# Side-chain changes in a minibinder against a TerB family protein

The target is a TerB family tellurite resistance protein from Gilvimarinus. Its site is a largely helical surface of aliphatic and aromatic side chains, bordered by an acidic loop.

Target sequence: MLNRITRFFESRLSKTDGDSGAFSDDERQMTAAALLMEVAASDRVFDDAELAAFKKILADVYKLSNDEVNELQSRAEQRQQDATSLFQFTQLVNDHFSHEEKFVLVKSMWQIAYADGDLDKYEESLIRRVAELIYLSHTDFLVARNQARENSPA

Starting 67-residue minibinder: MSRWERSMRKMVAAFERIAAEVRAMGGRFTRLFLSFLLFLFFLLLRIKRRRIDRRERRDRRRDRRRD

This is the structural model for those sequences.
Amino acid sequence: MLNRITRFFESRLSKTDGDSGAFSDDERQMTAAALLMEVAASDRVFDDAELAAFKKILADVYKLSNDEVNELQSRAEQRQQDATSLFQFTQLVNDHFSHEEKFVLVKSMWQIAYADGDLDKYEESLIRRVAELIYLSHTDFLVARNQARENSPA
Amino acid sequence: MSRWERSMRKMVAAFERIAAEVRAMGGRFTRLFLSFLLFLFFLLLRIKRRRIDRRERRDRRRDRRRD
């Protein structure tokens, strides 16, 4: 268990390049989990209960034990920088996702943003910036938004 | 329940619904997709929380004066 996390970080030192072929699924997932925990640790916007809720979601998505989530959190708190986490995530999306997957990602962001019925302009700006960074056309951005509104619970 | 708690619960429920749909599609990209969606969901929550916190701090200053 802890060996899985340690092995992942050690392998990052030796594997630098994205031959766009074939990172293993485990390596991609751990890269994403590590980046997510670094963002969660770096901003301090959320209180302890909210962070605990995120840790539970993270554990469910990645099938991590409590010990593994706690180790990711500890490593993230030691690093605490990463002003470029959005950019690093969008690079992984561009390296690995098809156009359809990018479309569904942006549509999903809209569905989440509309979920409370109170879409704010900064949420819209984030979604637009993500769509631009992953090279989704403006037409596809609008189509994704419209489809998400049709599926909105509001 | 606070405005933030209501908003957060609705956004979490939407994320969980989408995650279930993505898992039903299956395939090797599922976890990677869900991790990016979770990251973006976190950023959306952070934006929403900051807007609600600013509004609630203004309201609480007024309410606290009645104590």

The binder's first helix lies against target Ile112 and Asp116. A loop leads into its second helix, which runs from target Phe97 to the acidic residues around Asp120. All structures and outcomes here come from computation, and none from experiment.

Each trial modifies the working design, meaning the best one so far. Changed residues always belong to the binder, and their contact partners to the target.

## The margins of the interface

Trial 1 changes arginine 28 to proline in the loop and arginine 51 to histidine in the second helix. Arg28 only grazes the target, while Arg51 rests against Tyr122 and forms a salt bridge with Asp120. The pair is predicted to improve binding and enters the working design. Pro28 makes a backbone hydrogen bond to Gln29, His51 hydrogen-bonds to Asp118 and Asp120, and binder Arg54 takes over the salt bridge. A stiffer loop or the richer polar network could be responsible.

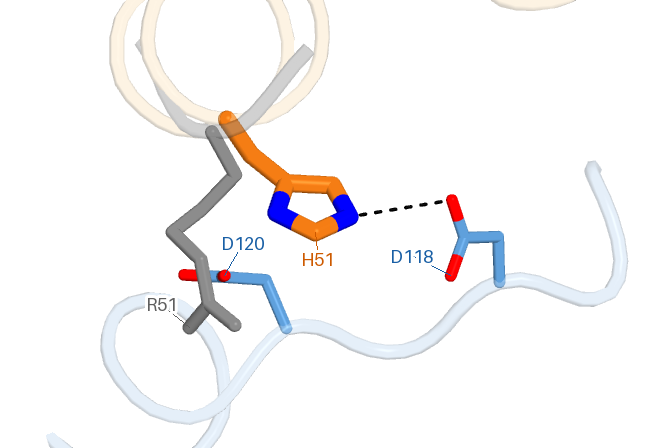
Arginine 51 to histidine beside target Asp118 and Asp120, with the old side chain gray, the new one orange and target residues blue. In every panel, a dashed line is a polar contact in that particular model; the discussion ignores those that don't recur across predictions.

Trial 2 changes serine 7 to tyrosine in the first helix and arginine 31 to methionine in the second. Ser7 hydrogen-bonds to Asp116, while Arg31 pairs with Asp26 and touches Asp19, Val61 and Tyr62. The variant underperforms in silico. Tyr7 merely leans on Asp116, and Met31 meets Gln29 and Val61. Both polar bonds disappear, though their separate costs are unknown.

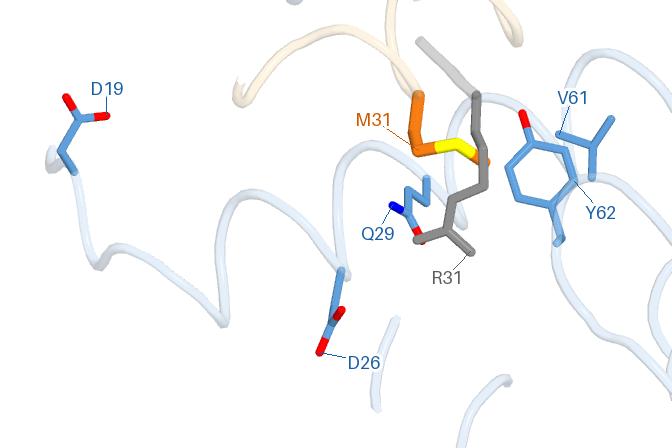
Arginine 31 to methionine, with target Asp26, Gln29, Val61 and Tyr62.

## The hydrophobic center

Trial 3 changes methionine 11 to isoleucine and phenylalanine 36 to methionine. Met11 touches Ile112, and Phe36 sits among target Leu36, Phe89, Leu92, Val93 and Phe97. A large predicted loss follows. The binder shifts, Ile11 scarcely reaches the target, and Met36 gives up Val93 and Phe97. A flexible chain probably fills this aromatic patch less well than a ring, although either change may contribute.

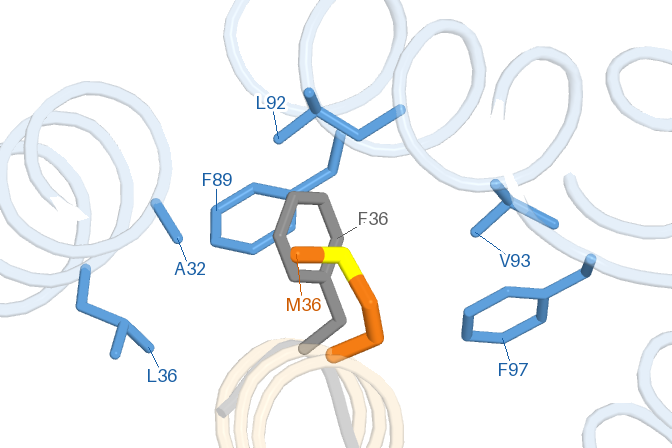
Phenylalanine 36 to methionine among target Phe89, Leu92, Val93 and Phe97.

Trial 4 changes alanine 14 to histidine and leucine 40 to phenylalanine. Ala14 lies against Ile112, and Leu40 against Phe89, Leu105 and Met109. Together they are predicted to destabilize the complex severely. His14 meets Ala115 instead, and Phe40 touches Met109 and Leu126. The binder moves, suggesting that one or both larger side chains do not fit.

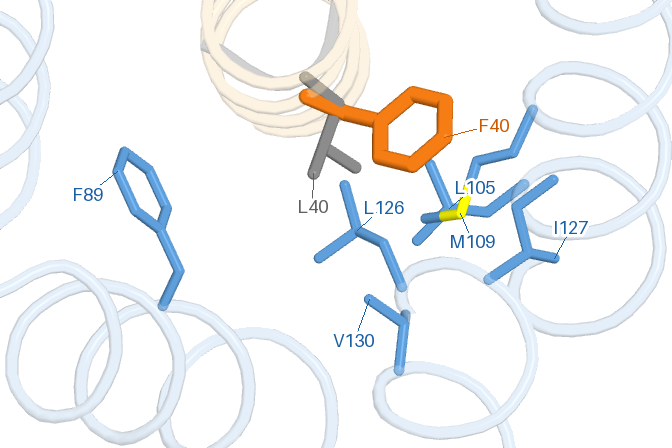
Leucine 40 to phenylalanine near target Phe89, Leu105, Met109 and Leu126.

Trial 5 changes lysine 10 to leucine and leucine 40 to tyrosine. Lys10 rests on Ala115 and Asp116, while Leu40 occupies the patch around Met109. The combination is predicted to impair binding. Leu10 keeps both partners, and Tyr40 hydrogen-bonds to the Met109 backbone, but binder Met11, Ala14 and Phe15 all leave Ile112. The tyrosine, now touching Ile112 itself, may displace the first helix.

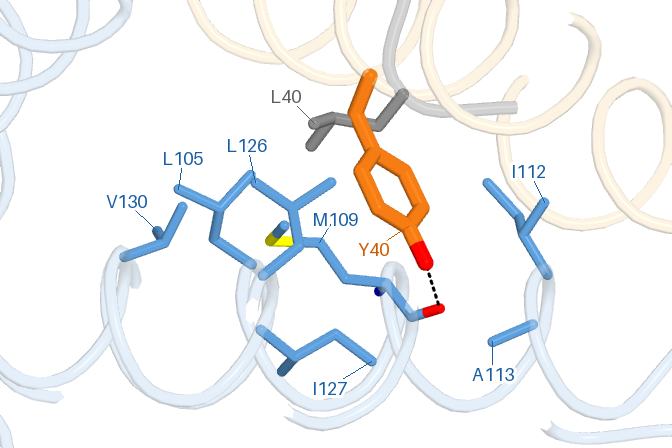
Leucine 40 to tyrosine near target Met109, Ile112, Leu126 and Ile127.

Trial 6 changes phenylalanine 39 to asparagine and leucine 44 to lysine. Phe39 covers a patch including target Val39, Phe46, Phe54 and Phe89, and Leu44 touches Met109, Ile112, Glu123 and Leu126. The result is predicted to be strongly deleterious. The binder docks differently, with Asn39 hardly engaged and Lys44 forming salt bridges to Asp116 and Glu123. The new charge pairs apparently cannot replace the lost nonpolar packing.

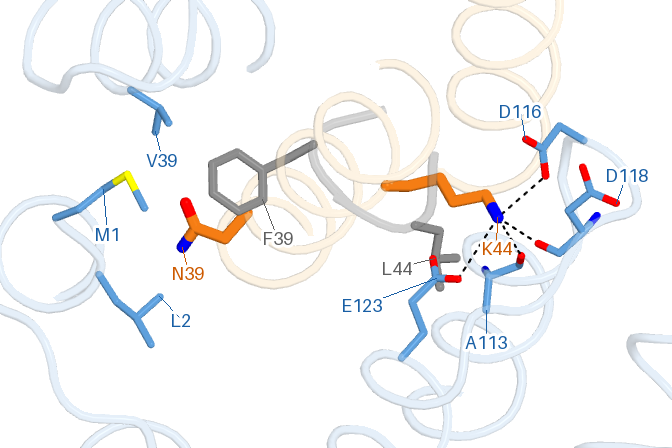
Leucine 44 to lysine and phenylalanine 39 to asparagine, with target Val39, Asp116 and Glu123.

## The connecting loop and helix flanks

Trial 7 changes phenylalanine 29 to glutamate and phenylalanine 33 to glycine. Phe29 touches target Arg28, and Phe33 lies on Phe97, Val104 and Leu105. This variant underperforms the working design in silico. Glu29 gains a salt bridge with Arg28, but Gly33 leaves its patch nearly bare. Losing the ring, along with glycine's weak helix preference, plausibly outweighs that bridge.

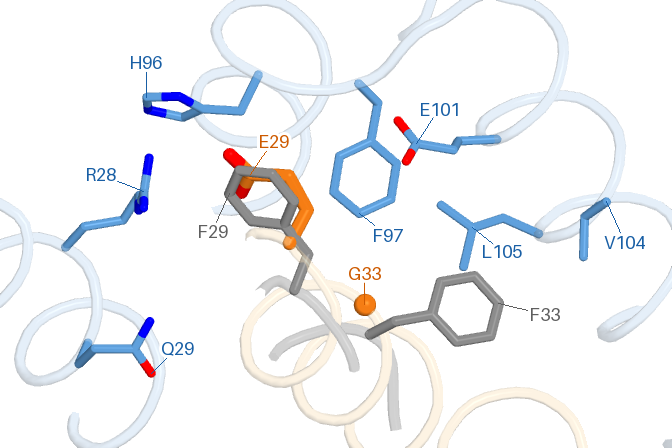
Phenylalanine 29 to glutamate and phenylalanine 33 to glycine, with target Arg28, Phe97, Val104 and Leu105.

Trial 8 changes leucine 34 to lysine and leucine 38 to glutamine. Leu34 has no lasting partner, whereas Leu38 touches Phe54 and Ile57. The pair is predicted to be neutral and is not kept. Neither new residue holds a contact, and the shifted binder brings its Phe29 onto His96 and Phe97. The Leu38 contacts seem dispensable or readily offset.

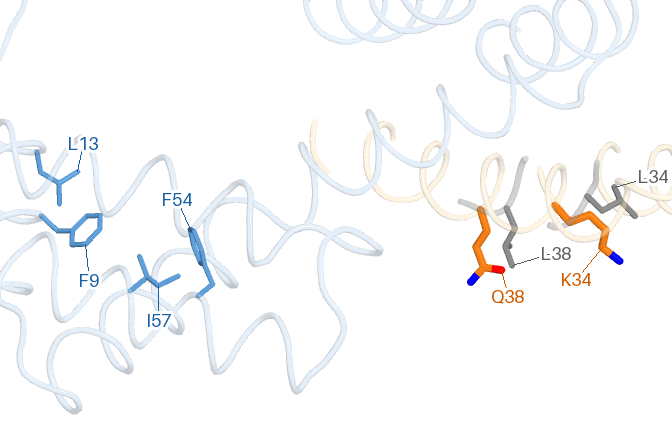
Leucine 38 to glutamine and leucine 34 to lysine, with target Phe54 and Ile57.

Trial 9 changes glutamate 5 to aspartate and lysine 10 to proline in the first helix. Glu5 makes no persistent contact, and Lys10 touches Ala115 and Asp116. Predicted binding is essentially unchanged, so the working design stands. Pro10 retains both partners, suggesting that the lysine's charge is not required.

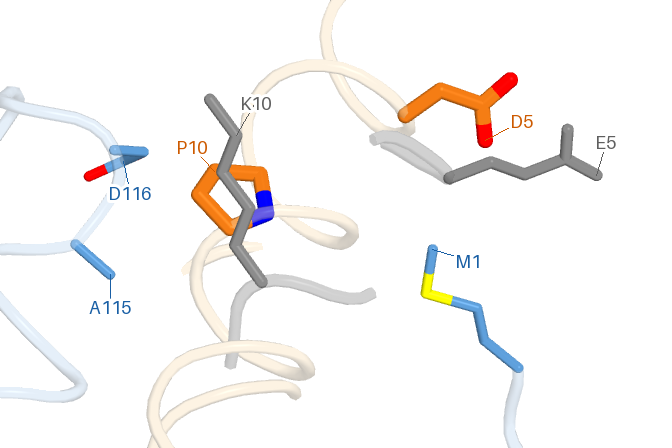
Lysine 10 to proline and glutamate 5 to aspartate, with target Ala115 and Asp116.

## The border of the acidic loop

Trial 10 changes leucine 40 to glutamate and leucine 44 to lysine. These leucines, a helical turn apart, share Met109 as a partner. The variant underperforms by a wide margin in silico. Lys44 again reaches Asp116 and Glu123, while Glu40 lies against Met109 and Ile112, and first-helix contacts are lost. Burying a carboxylate among nonpolar groups is probably costly.

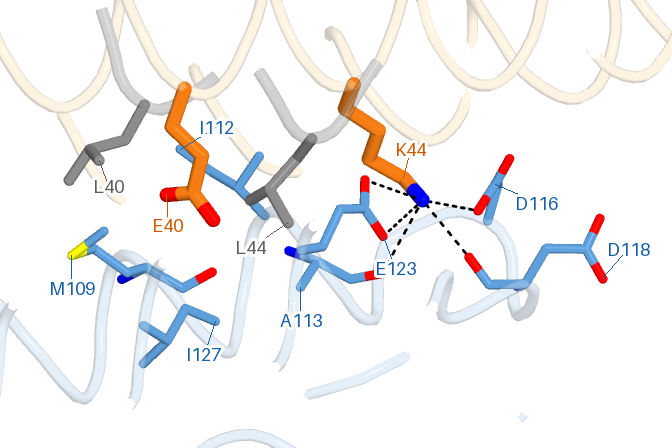
Leucine 44 to lysine and leucine 40 to glutamate, with target Met109, Ile112, Asp116 and Glu123.

Trial 11 changes leucine 34 to phenylalanine and lysine 48 to arginine. Leu34 is unengaged, while Lys48 bridges Asp116 and Glu123 and hydrogen-bonds to the Asp118 backbone. The predicted loss is large. Arg48 preserves those bonds and Phe34 finds no partner, so their contacts do not explain it. The binder shifts and its Ser7 loses packing against Asp116, perhaps to accommodate the broader arginine.

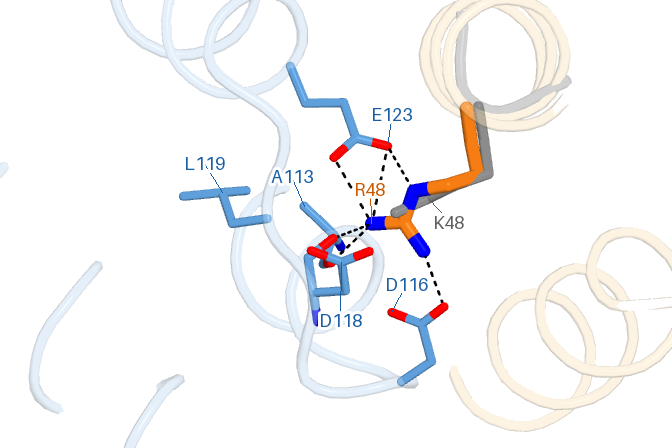
Lysine 48 to arginine beside target Ala113, Asp116, Asp118 and Glu123.

## The loop and the aromatic patch

Trial 12 changes phenylalanine 29 to leucine and arginine 54 to lysine. Phe29 touches target Arg28, and Arg54 pairs with Asp120 while resting on Tyr122. The changes are predicted to be neutral and are set aside. Leu29 moves to Phe97, and Lys54 has no stable partner. The Asp120 salt bridge may matter little, or the new packing may compensate.

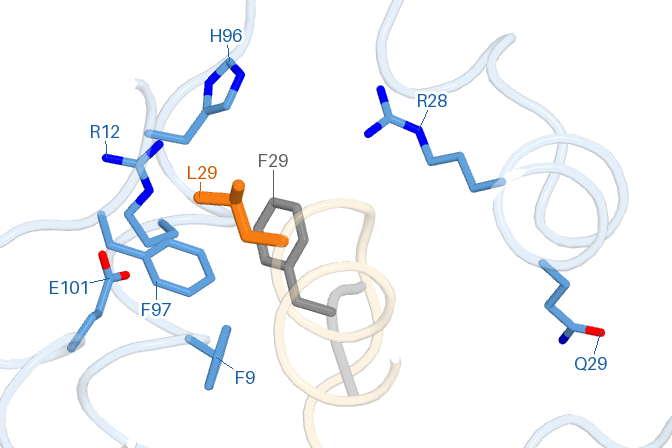
Phenylalanine 29 to leucine near target Arg28, His96 and Phe97.

Trial 13 changes phenylalanine 29 to tyrosine and arginine 31 to leucine. Phe29 lies on target Arg28, while Arg31 engages Asp19, Asp26, Val61 and Tyr62. This variant outperforms the working design in silico and replaces it. Tyr29 settles against His96 and Phe97, and Leu31 makes no lasting contact. The binder shifts, bringing its Leu32 and Ser35 onto Phe89 and drawing its Leu38 away from Phe54 and Ile57. Better seating on the aromatic patch may explain the gain, but neither change is tested alone.

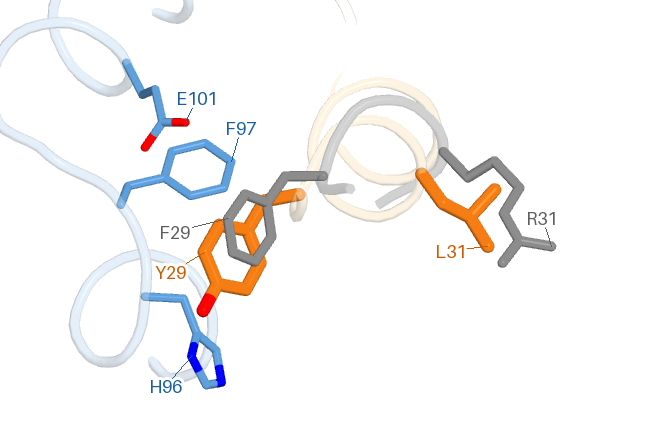
Phenylalanine 29 to tyrosine and arginine 31 to leucine, with target His96, Phe97 and Glu101.

Trial 14 changes phenylalanine 36 to isoleucine and arginine 46 to glutamate. Phe36 now touches Leu86, Phe89, Thr90, Val93 and Leu105, while Arg46 touches Gln78 and pairs with Asp82. The changes are predicted to destabilize the complex. In a shifted arrangement, Ile36 misses Leu86 and Thr90, and Glu46 only brushes the target. Shorter reach and the broken salt bridge are both plausible causes.

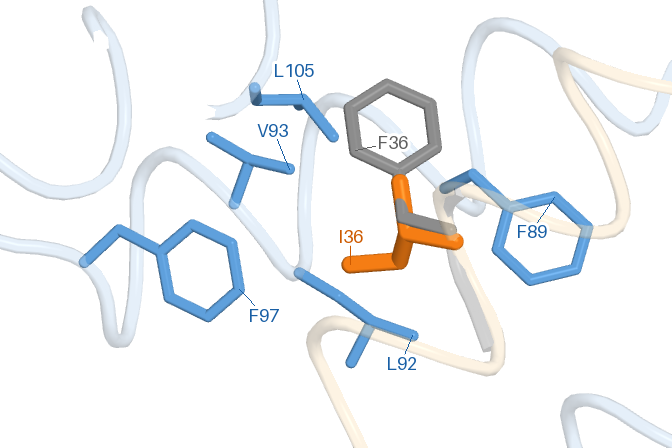
Phenylalanine 36 to isoleucine among target Phe89, Val93, Phe97 and Leu105.

## The contact faces of the two helices

Trial 15 changes leucine 32 to phenylalanine and leucine 44 to phenylalanine. Leu32 meets Phe89, Leu92 and Phe97, and Leu44 meets Met109, Ile112, Glu123 and Leu126. The outcome is a predicted loss. Both rings find additional partners, yet the binder shifts and its Met11, Ala14 and Phe15 lose Ile112. As in trial 5, added bulk may pry the first helix away.

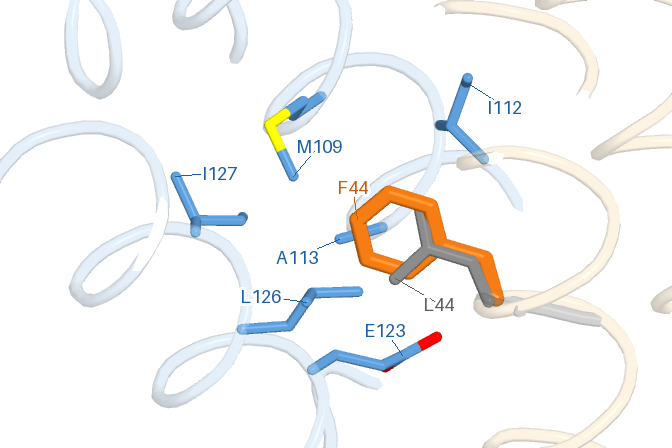
Leucine 44 to phenylalanine among target Met109, Ile112, Glu123 and Leu126.

Trial 16 changes tyrosine 29 to leucine and leucine 44 to proline. Tyr29 lies on His96 and Phe97, and Leu44 sits between Ile112 and Leu126. The pair is predicted to impair binding severely. No reliable arrangement of the complex emerges, so new contacts cannot be assigned. Proline is the likelier cause, since it breaks backbone hydrogen bonding in mid-helix and Leu29 is tolerated in trial 12.

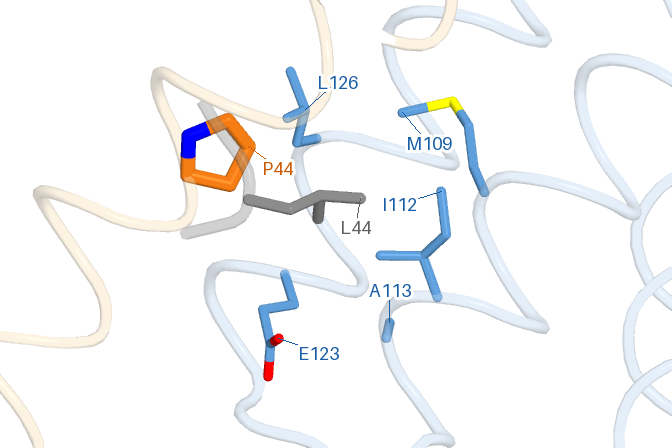
Leucine 44 to proline, overlaid on the earlier design's position beside target Met109, Ile112 and Leu126.

Trial 17 changes lysine 10 to tyrosine and arginine 61 to histidine. Lys10 touches Ala115 and Asp116, while Arg61, near the binder's end, has no regular partner. The combination is predicted to be deleterious. Tyr10 keeps the same partners and His61 remains free, leaving no clear local explanation. Elsewhere, binder Tyr29 loses Phe97 and binder Leu32 loses Phe89.

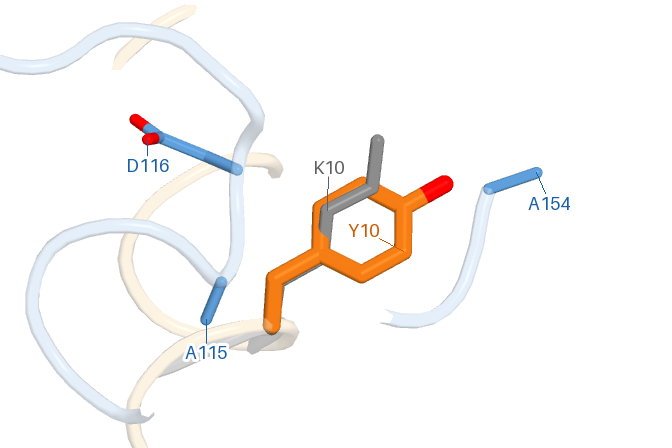
Lysine 10 to tyrosine beside target Ala115 and Asp116.

Trial 18 changes arginine 46 to glutamine and lysine 48 to tyrosine. Arg46 forms a salt bridge with Asp82, as Lys48 does with Asp116 and Glu123. In silico, the variant underperforms sharply. The binder shifts, with Gln46 against target Phe46 and Tyr48 against Leu119. Removing both positive charges probably costs the binder its hold on these acidic groups.

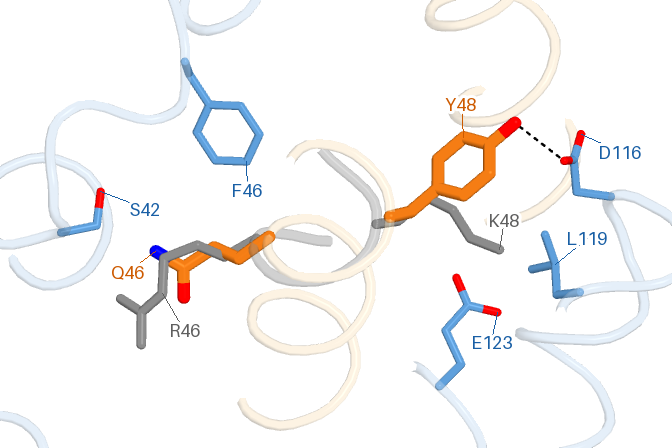
Lysine 48 to tyrosine and arginine 46 to glutamine, with target Phe46, Asp116, Leu119 and Glu123.

## The whole interface

The best design overall comes from trial 13 and far outperforms the starting design in silico, with a confidently predicted interface. It carries arginine 28 to proline, phenylalanine 29 to tyrosine, arginine 31 to leucine and arginine 51 to histidine.

Final sequence: MSRWERSMRKMVAAFERIAAEVRAMGGPYTLLFLSFLLFLFFLLLRIKRRHIDRRERRDRRRDRRRD

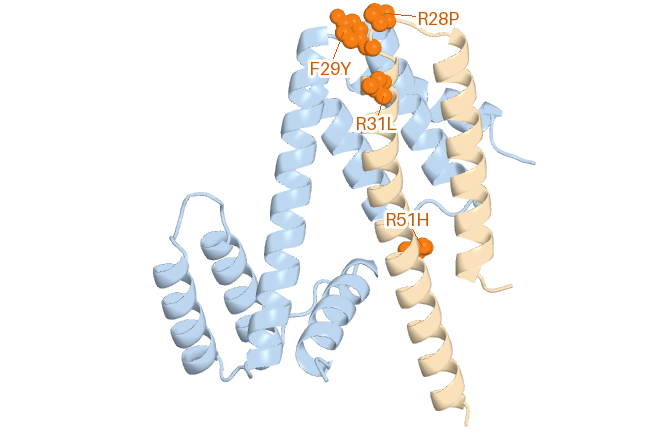
The final complex, with the target pale blue, the binder pale orange and side chains that differ from the start as orange spheres.

The predictions favor a hydrophobic helix face with closely matched side-chain sizes, although paired changes leave individual roles inferred. Aromatic residues at binder positions 29, 33, 36 and 39 cover the target surface around Phe89, Phe97 and Leu105. Leucines at 40 and 44 suit the region around target Met109 and leave room for binder Met11, Ala14 and Phe15 to reach Ile112.

At the acidic margins, the predictions favor binder Lys48 against Asp116 and Glu123, a hydrogen-bonding His51 beside Asp118 and Asp120, and a positive Arg46 near Asp82. They disfavor charges or rings at binder positions 40 and 44, proline at 44, removal of the central phenylalanines, and replacement of Lys48, even by arginine. New local contacts are best avoided when they come at the expense of either helix's existing packing.